Researcher: How does a nanobody grip a helical surface where a tyrosine and an isoleucine lie among many acidic and basic side chains? It has to cover the greasy patch while giving nearby charges suitable partners. The target is bacterial ribosome hibernation promoting factor.

Target sequence: MKVELTSRHYEVPDRVKKYVNDEVSKLEKIHSKIVNCKVILDKSKEGEMAEINLHVSQKDFVISETSDDIIKSIDLAVAKMERQLKRFKGKRYSNARAINSRENL

Starting nanobody: ELQLVESGGGLVQAGGSLTVSCAASGREFEFYVLGWSRQAPGKERELVAVIDKDDKTFYADTVKGRFTISRDNAKNTLYLQMNSLKPEDTAMYYCAARGAFRSSFNYWGQGTQVTVSG

Co-folded model of the target and the binder:
Amino acid sequence: MKVELTSRHYEVPDRVKKYVNDEVSKLEKIHSKIVNCKVILDKSKEGEMAEINLHVSQKDFVISETSDDIIKSIDLAVAKMERQLKRFKGKRYSNARAINSRENL
Amino acid sequence: ELQLVESGGGLVQAGGSLTVSCAASGREFEFYVLGWSRQAPGKERELVAVIDKDDKTFYADTVKGRFTISRDNAKNTLYLQMNSLKPEDTAMYYCAARGAFRSSFNYWGQGTQVTVSG
Repeated sequence: MKVELTSRHYEVPDRVKKYVNDEVSKLEKIHSKIVNCKVILDKSKEGEMAEINLHVSQKDFVISETSDDIIKSIDLAVAKMERQLKRFKGKRYSNARAINSRENL
Repeated sequence: ELQLVESGGGLVQAGGSLTVSCAASGREFEFYVLGWSRQAPGKERELVAVIDKDDKTFYADTVKGRFTISRDNAKNTLYLQMNSLKPEDTAMYYCAARGAFRSSFNYWGQGTQVTVSG
């Protein structure tokens, strides 16, 4: 999966770039046919926004989260994208035994 | 991806002390909440200590006052200092991490064994 990071109104520090790459790379563990992932970060008067555009075979997924903290917006956007991918994968394979995560680890 | 590797486990006598470590491979801990969990045979995994990105710490009641969690962000290393060890502290100890605003730990190490003999 190729990750493209762009920003608006914000020069992204290297440590944030690394954090984005770490967090979005886990999406490949949910779905192996991700073509690309585009991340947009924006800091404006309206808030700090993280948008994730994910292209998977036949479908695009777009999640945008805005908050008072760019790391929070990244975390929320990735969490929502994980849920969308899990729902999409379960629908395609009809195998409902994909690991139900967070409490069973 | 963030990879976690524990070390420093071993055999120790009851009442003794031991420090276990966790190193992050090629990544920075700055934005993560870090923790230690343990699992004894036949028991559920138990979260024993947590340190947040601002170095605020939290402990399970069973280890409070005996265990100290700390981290060194410059070395990308997490520590658990365990004092006054008891046989019931015998477990596999796992390093864990999560994004500060995530609800559950999603990075886990392989574990390091701590055995406390009476």

Modeller: The structures and binding effects here are all computed, not measured. Residues are numbered sequentially along each chain, not by an antibody scheme. Each trial is compared with the baseline, the best design so far.

Researcher: In the binder's CDR3, F101 rests against target D69, I71, K72 and D75, with a backbone hydrogen bond to D75. Does F101→W hurt or help binding?

Modeller: It is predicted to help, and joins the baseline. W101 keeps the same partners and hydrogen bond, so its larger ring may simply cover that patch more fully.

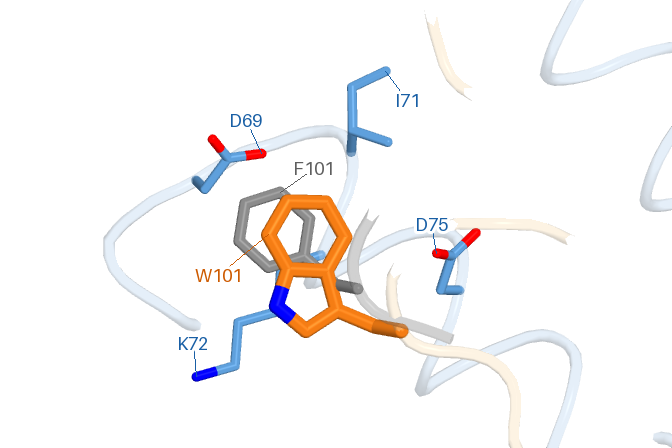
F101→W beside target D69, I71, K72 and D75, with the old side chain gray, the new one orange and target residues blue. The close-ups each come from a single predicted structure, whose polar contacts are dashed; the discussion ignores those that don't recur across predictions.

Researcher: Also in CDR3, R98 has no steady partner and S104 grazes target N104. Would ordering R98→S/S104→D give me a better binder?

Modeller: No, a far worse one is predicted, with no reliable binding arrangement. The old contacts don't explain it. Both substitutions make the loop more negative, and either might alter its shape.

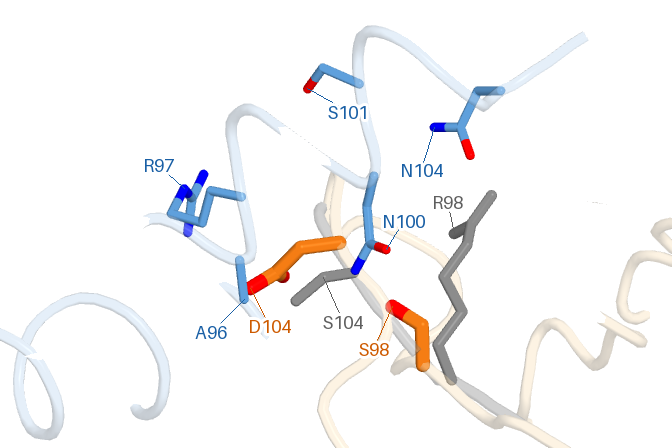
R98→S/S104→D with target A96, R97, N100, S101 and N104.

Researcher: E30 in CDR1 forms a salt bridge with target R15, and the backbone of A100 in CDR3 hydrogen-bonds to target D75. What is the expected outcome of E30→D/A100→P?

Modeller: Probably much improved binding, so both carry forward. D30 keeps the salt bridge, while P100 gives up the hydrogen bond and leans on target I71. The binder shifts: its N106 gains a hydrogen bond to target E23, and some contacts with target V16, D22 and K29 go. Proline may stiffen the loop usefully, but neither substitution can be credited alone.

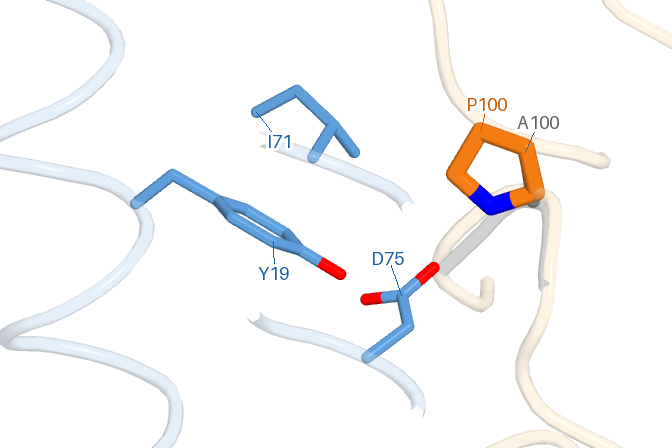
A100→P with target Y19, I71 and D75.

Researcher: G99 in CDR3 brushes target Y19 and D75, and W101 covers the patch around target I71. Is binding increased, decreased or unchanged by G99→R/W101→F?

Modeller: Sharply decreased in the prediction, with no convincing placement. Phenylalanine supported an interface in the starting design, so I suspect crowding by arginine, though this trial doesn't isolate it.

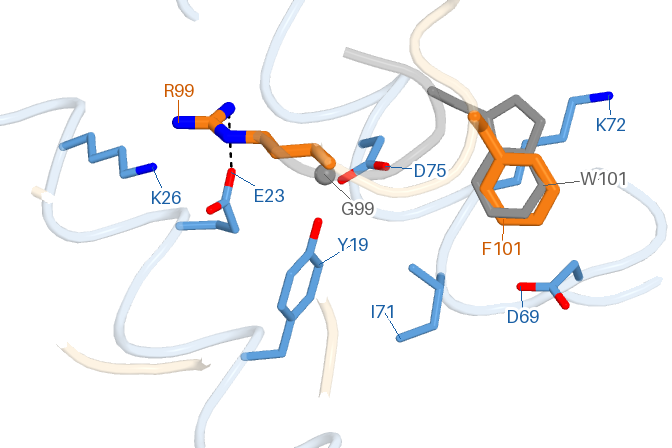
G99→R/W101→F with target residues including Y19, I71 and D75.

Researcher: Y32 in CDR1 lies against target Y19. Give me a call on Y32→N: keep, cut or indifferent?

Modeller: Indifferent; predicted binding is about flat, and the baseline keeps Y32. N32 hardly reaches Y19, but binder R27, F31 and R102 gain packing on target D22, V16 and A79, respectively. That may offset both the missing ring and binder N106's lost packing on target K26.

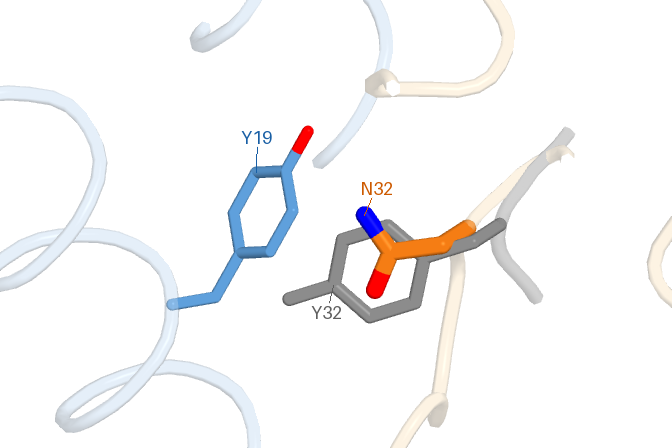
Y32→N beside target Y19.

Researcher: Y107 in CDR3 hydrogen-bonds to target E23 and sits against E23 and K26, while binder G99 skims target Y19 and D75. Does G99→S/Y107→F hurt or help?

Modeller: It hurts badly in the prediction, leaving no dependable pose. Phenylalanine lacks the hydrogen-bonding hydroxyl, and serine adds bulk where glycine may permit a tight turn. Either could be responsible.

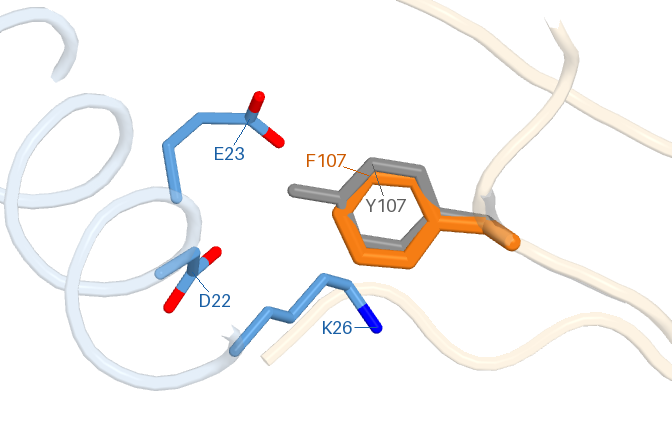
Y107→F laid onto the baseline pose, with target D22, E23 and K26.

Researcher: R102 in CDR3 forms salt bridges with target E23 and E82 and touches D75. Would R102→N give me a better binder?

Modeller: No, a much worse one is expected. N102 retains only a hydrogen bond to E23. The binder moves, gaining contacts with target R15 and D22, but its N106 loses hydrogen bonds to target E23 and K26, and its E1 loses a salt bridge to K26. A short, neutral amide presumably cannot replace a long cation spanning both acids.

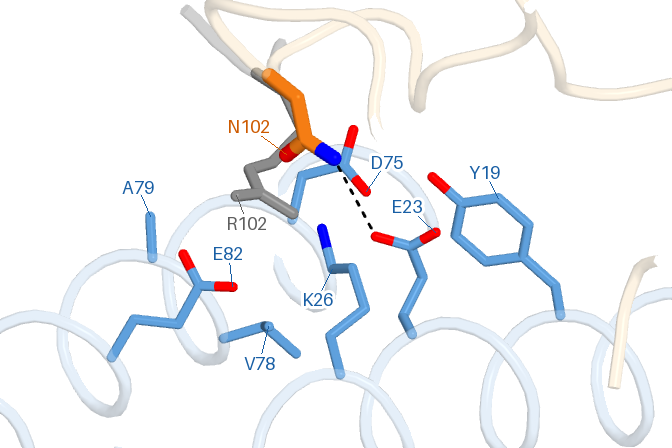
R102→N with target residues including E23, D75 and E82.

Researcher: Binder R98 has no lasting target contact. What should I expect from R98→H?

Modeller: Probably diminished binding. H98 finds no steady partner either, but the pose shifts: binder N106 leaves target K26, while binder R102 settles against target A79. R98 may support the loop's shape indirectly.

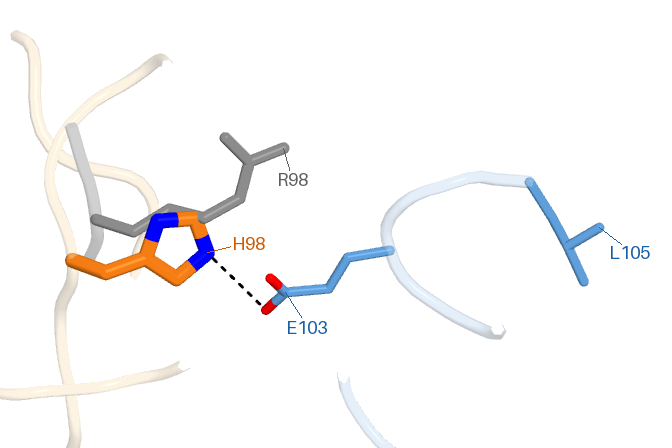
R98→H with target E103 and L105.

Researcher: Binder W101 contacts target D69, I71, K72 and D75. How would you classify the effect of W101→Y?

Modeller: Predicted binding is essentially unchanged, so W101 stays. Y101 preserves those contacts and adds a hydrogen bond to D69, which may compensate for its smaller ring.

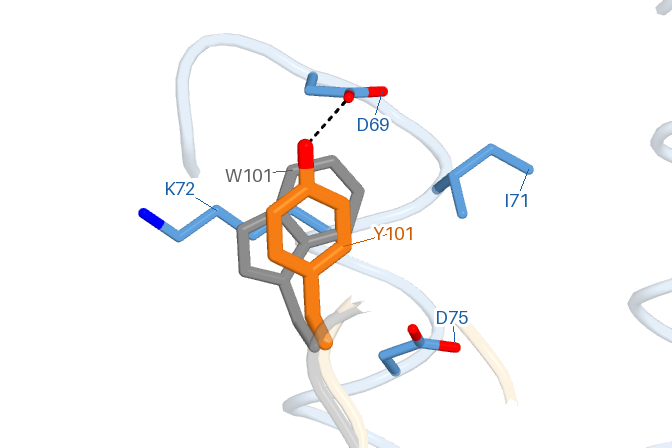
W101→Y with target D69, I71, K72 and D75.

Researcher: Binder R102 bridges target E23 and E82, while binder S104 now has no steady contact. Keep, cut or indifferent on R102→Y/S104→P?

Modeller: Cut; computed binding worsens greatly, and no trustworthy complex emerges. Losing the cation is a likely cause, given R102→N, but proline could also distort the loop.

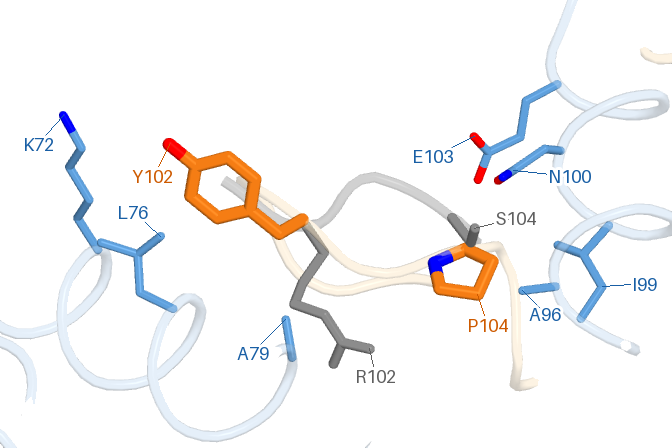
R102→Y/S104→P with target residues including K72, L76 and A79.

Researcher: F31 in CDR1 presses on target R15 and Y19, and binder G99 lightly meets target Y19 and D75. Does F31→L/G99→R help or hurt?

Modeller: It is predicted to hurt severely, and the binder's placement becomes uncertain. Both pairs containing R99 behave this way, which suggests too little room for arginine and says little about leucine.

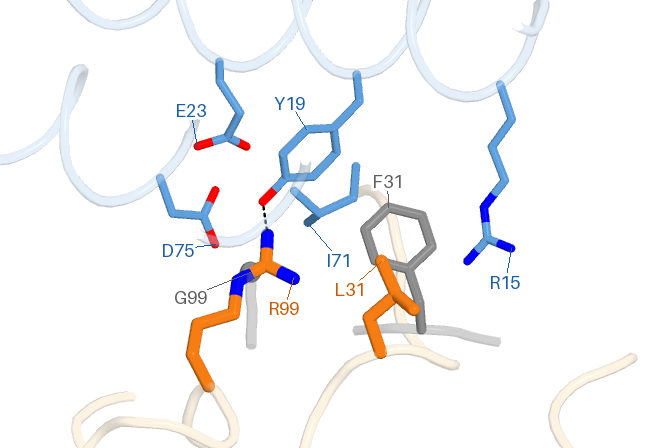
F31→L/G99→R with target R15, Y19, E23, I71 and D75.

Researcher: E28 in CDR1 forms a salt bridge with target R15, and binder G99 still just reaches target Y19 and D75. Would ordering E28→D/G99→Y get me a better binder?

Modeller: No, a far worse one by prediction, without a credible pose. Shortening the acid could strain its salt bridge, but a ring replacing glycine also fits the crowding explanation.

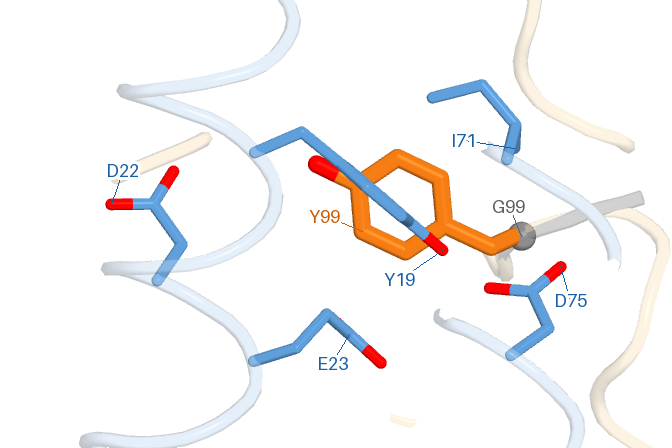
G99→Y laid onto the baseline pose, with target Y19, D22, E23, I71 and D75.

Researcher: F105 in the binder's CDR3 makes only glancing contact with target L105. What is the expected outcome of F105→N?

Modeller: Probably greatly diminished binding, with no well-defined placement. So faint a contact doesn't explain the loss. The ring may instead brace CDR3 against the nanobody's own body.

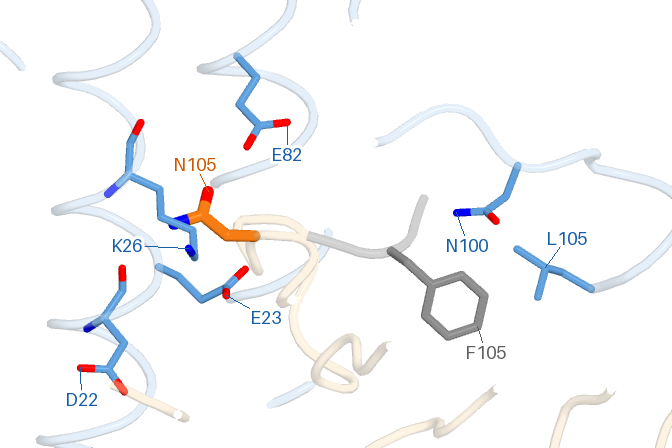
F105→N laid onto the baseline pose, with target residues including E23, K26 and L105.

Researcher: Binder W101 covers the area around target I71, and F105 scarcely meets the target. Is binding increased, decreased or unchanged with W101→F/F105→N?

Modeller: Strongly decreased, as modelled, again without a reliable arrangement. F105→N alone causes a large drop, so the smaller ring at 101 need not be blamed.

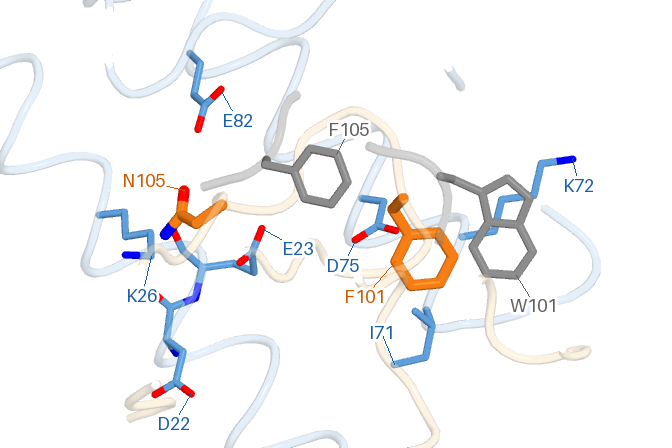
W101→F/F105→N laid onto the baseline pose, with target residues including E23, I71 and D75.

Researcher: Binder F31 touches target R15 and Y19, and binder Y32 also rests on Y19. What's your call on F31→L/Y32→N?

Modeller: Keep; predicted binding improves, and both enter the baseline. L31 holds target R15 and Y19 and adds I71, while N32 only grazes Y19. Binder R27 gains packing against target Y19 and D22, and framework L2 gains a backbone hydrogen bond to D22. Smaller side chains may let CDR1 settle closer. Since Y32→N alone is neutral, the gain could come from leucine or from the combination.

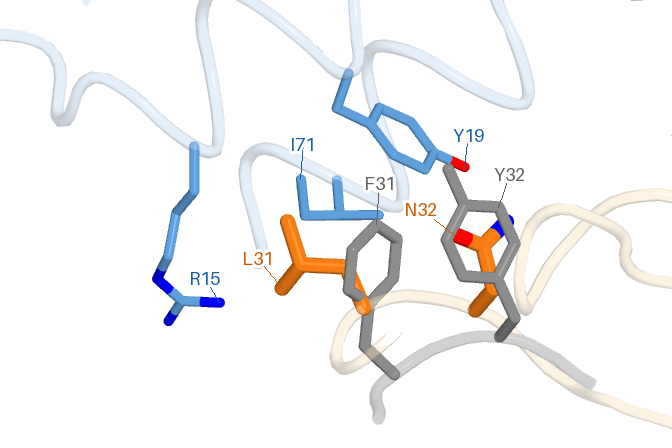
F31→L/Y32→N with target R15, Y19 and I71.

Researcher: Binder R102 pairs with target E23 and E82 and lies along D75 and A79. N106 in CDR3 hydrogen-bonds to target E23 and K26. Does R102→Y/N106→D hurt or help?

Modeller: It hurts predicted binding greatly. Y102 touches and hydrogen-bonds to E82, but arginine's salt bridges are gone. D106 gains a salt bridge with K26 yet sits near the like-charged E23, and binder Y107 loses its packing on K26. Removing a cation and adding an anion beside these acids is probably unfavorable, though their shares cannot be separated.

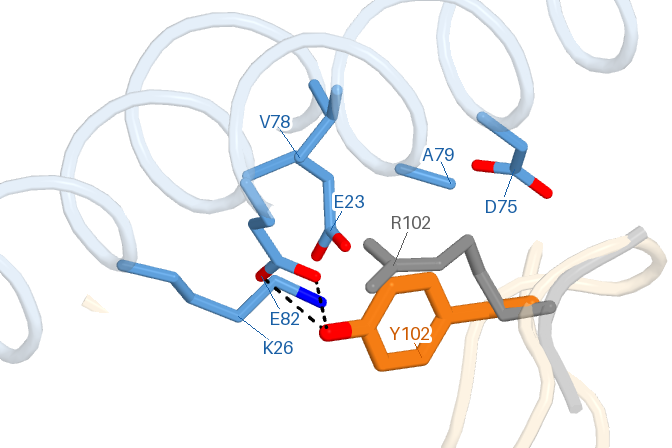
R102→Y with target residues including E23, K26 and E82.

Researcher: Binder L31 nestles against target R15, Y19 and I71. Would L31→I give me a better binder than I have now?

Modeller: No, a far worse one is predicted. I31 keeps only Y19, while binder R27 and W101 lose packing on target K18 and D69, respectively. Isoleucine is the same size as leucine but branches nearer the backbone, which may spoil the fit.

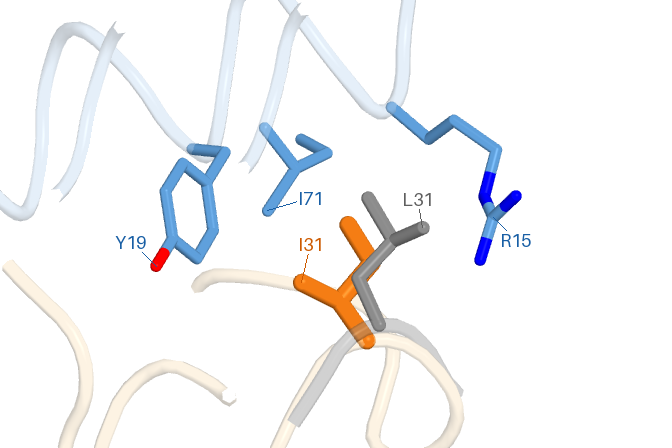
L31→I with target R15, Y19 and I71.

Researcher: Which design ranks highest overall?

Modeller: The one carrying E30→D/F31→L/Y32→N/A100→P/F101→W. It is predicted to bind far better than the start, with a confidently modelled interface.

Its sequence: ELQLVESGGGLVQAGGSLTVSCAASGREFDLNVLGWSRQAPGKERELVAVIDKDDKTFYADTVKGRFTISRDNAKNTLYLQMNSLKPEDTAMYYCAARGPWRSSFNYWGQGTQVTVSG

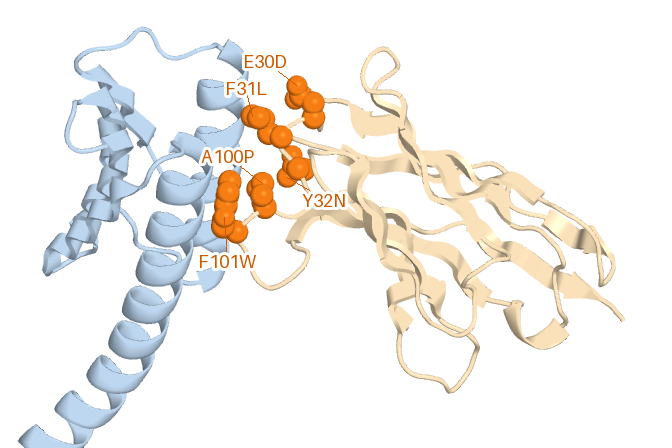
The whole final complex, with the target pale blue, the binder pale orange and side chains that differ from the start as orange spheres.

Researcher: What does this target want from a binder?

Modeller: In CDR3, the predictions favor tryptophan or tyrosine at 101 over the patch around target I71, and arginine at 102 spanning target E23 and E82. Binder N106 and Y107 supply uncharged hydrogen-bonding groups for target E23 and pack against K26. Proline at 100 is favored together with aspartate at 30, which faces target R15.

Elsewhere in CDR1, they favor leucine at 31, alongside asparagine at 32, reaching target R15, Y19 and I71, while binder R27 pairs with target D22. They argue against isoleucine at 31 and against removing the positive charge at 102. They also favor leaving binder R98, F105 and probably G99 alone despite their scant target contact, although G99 is only ever replaced alongside another residue.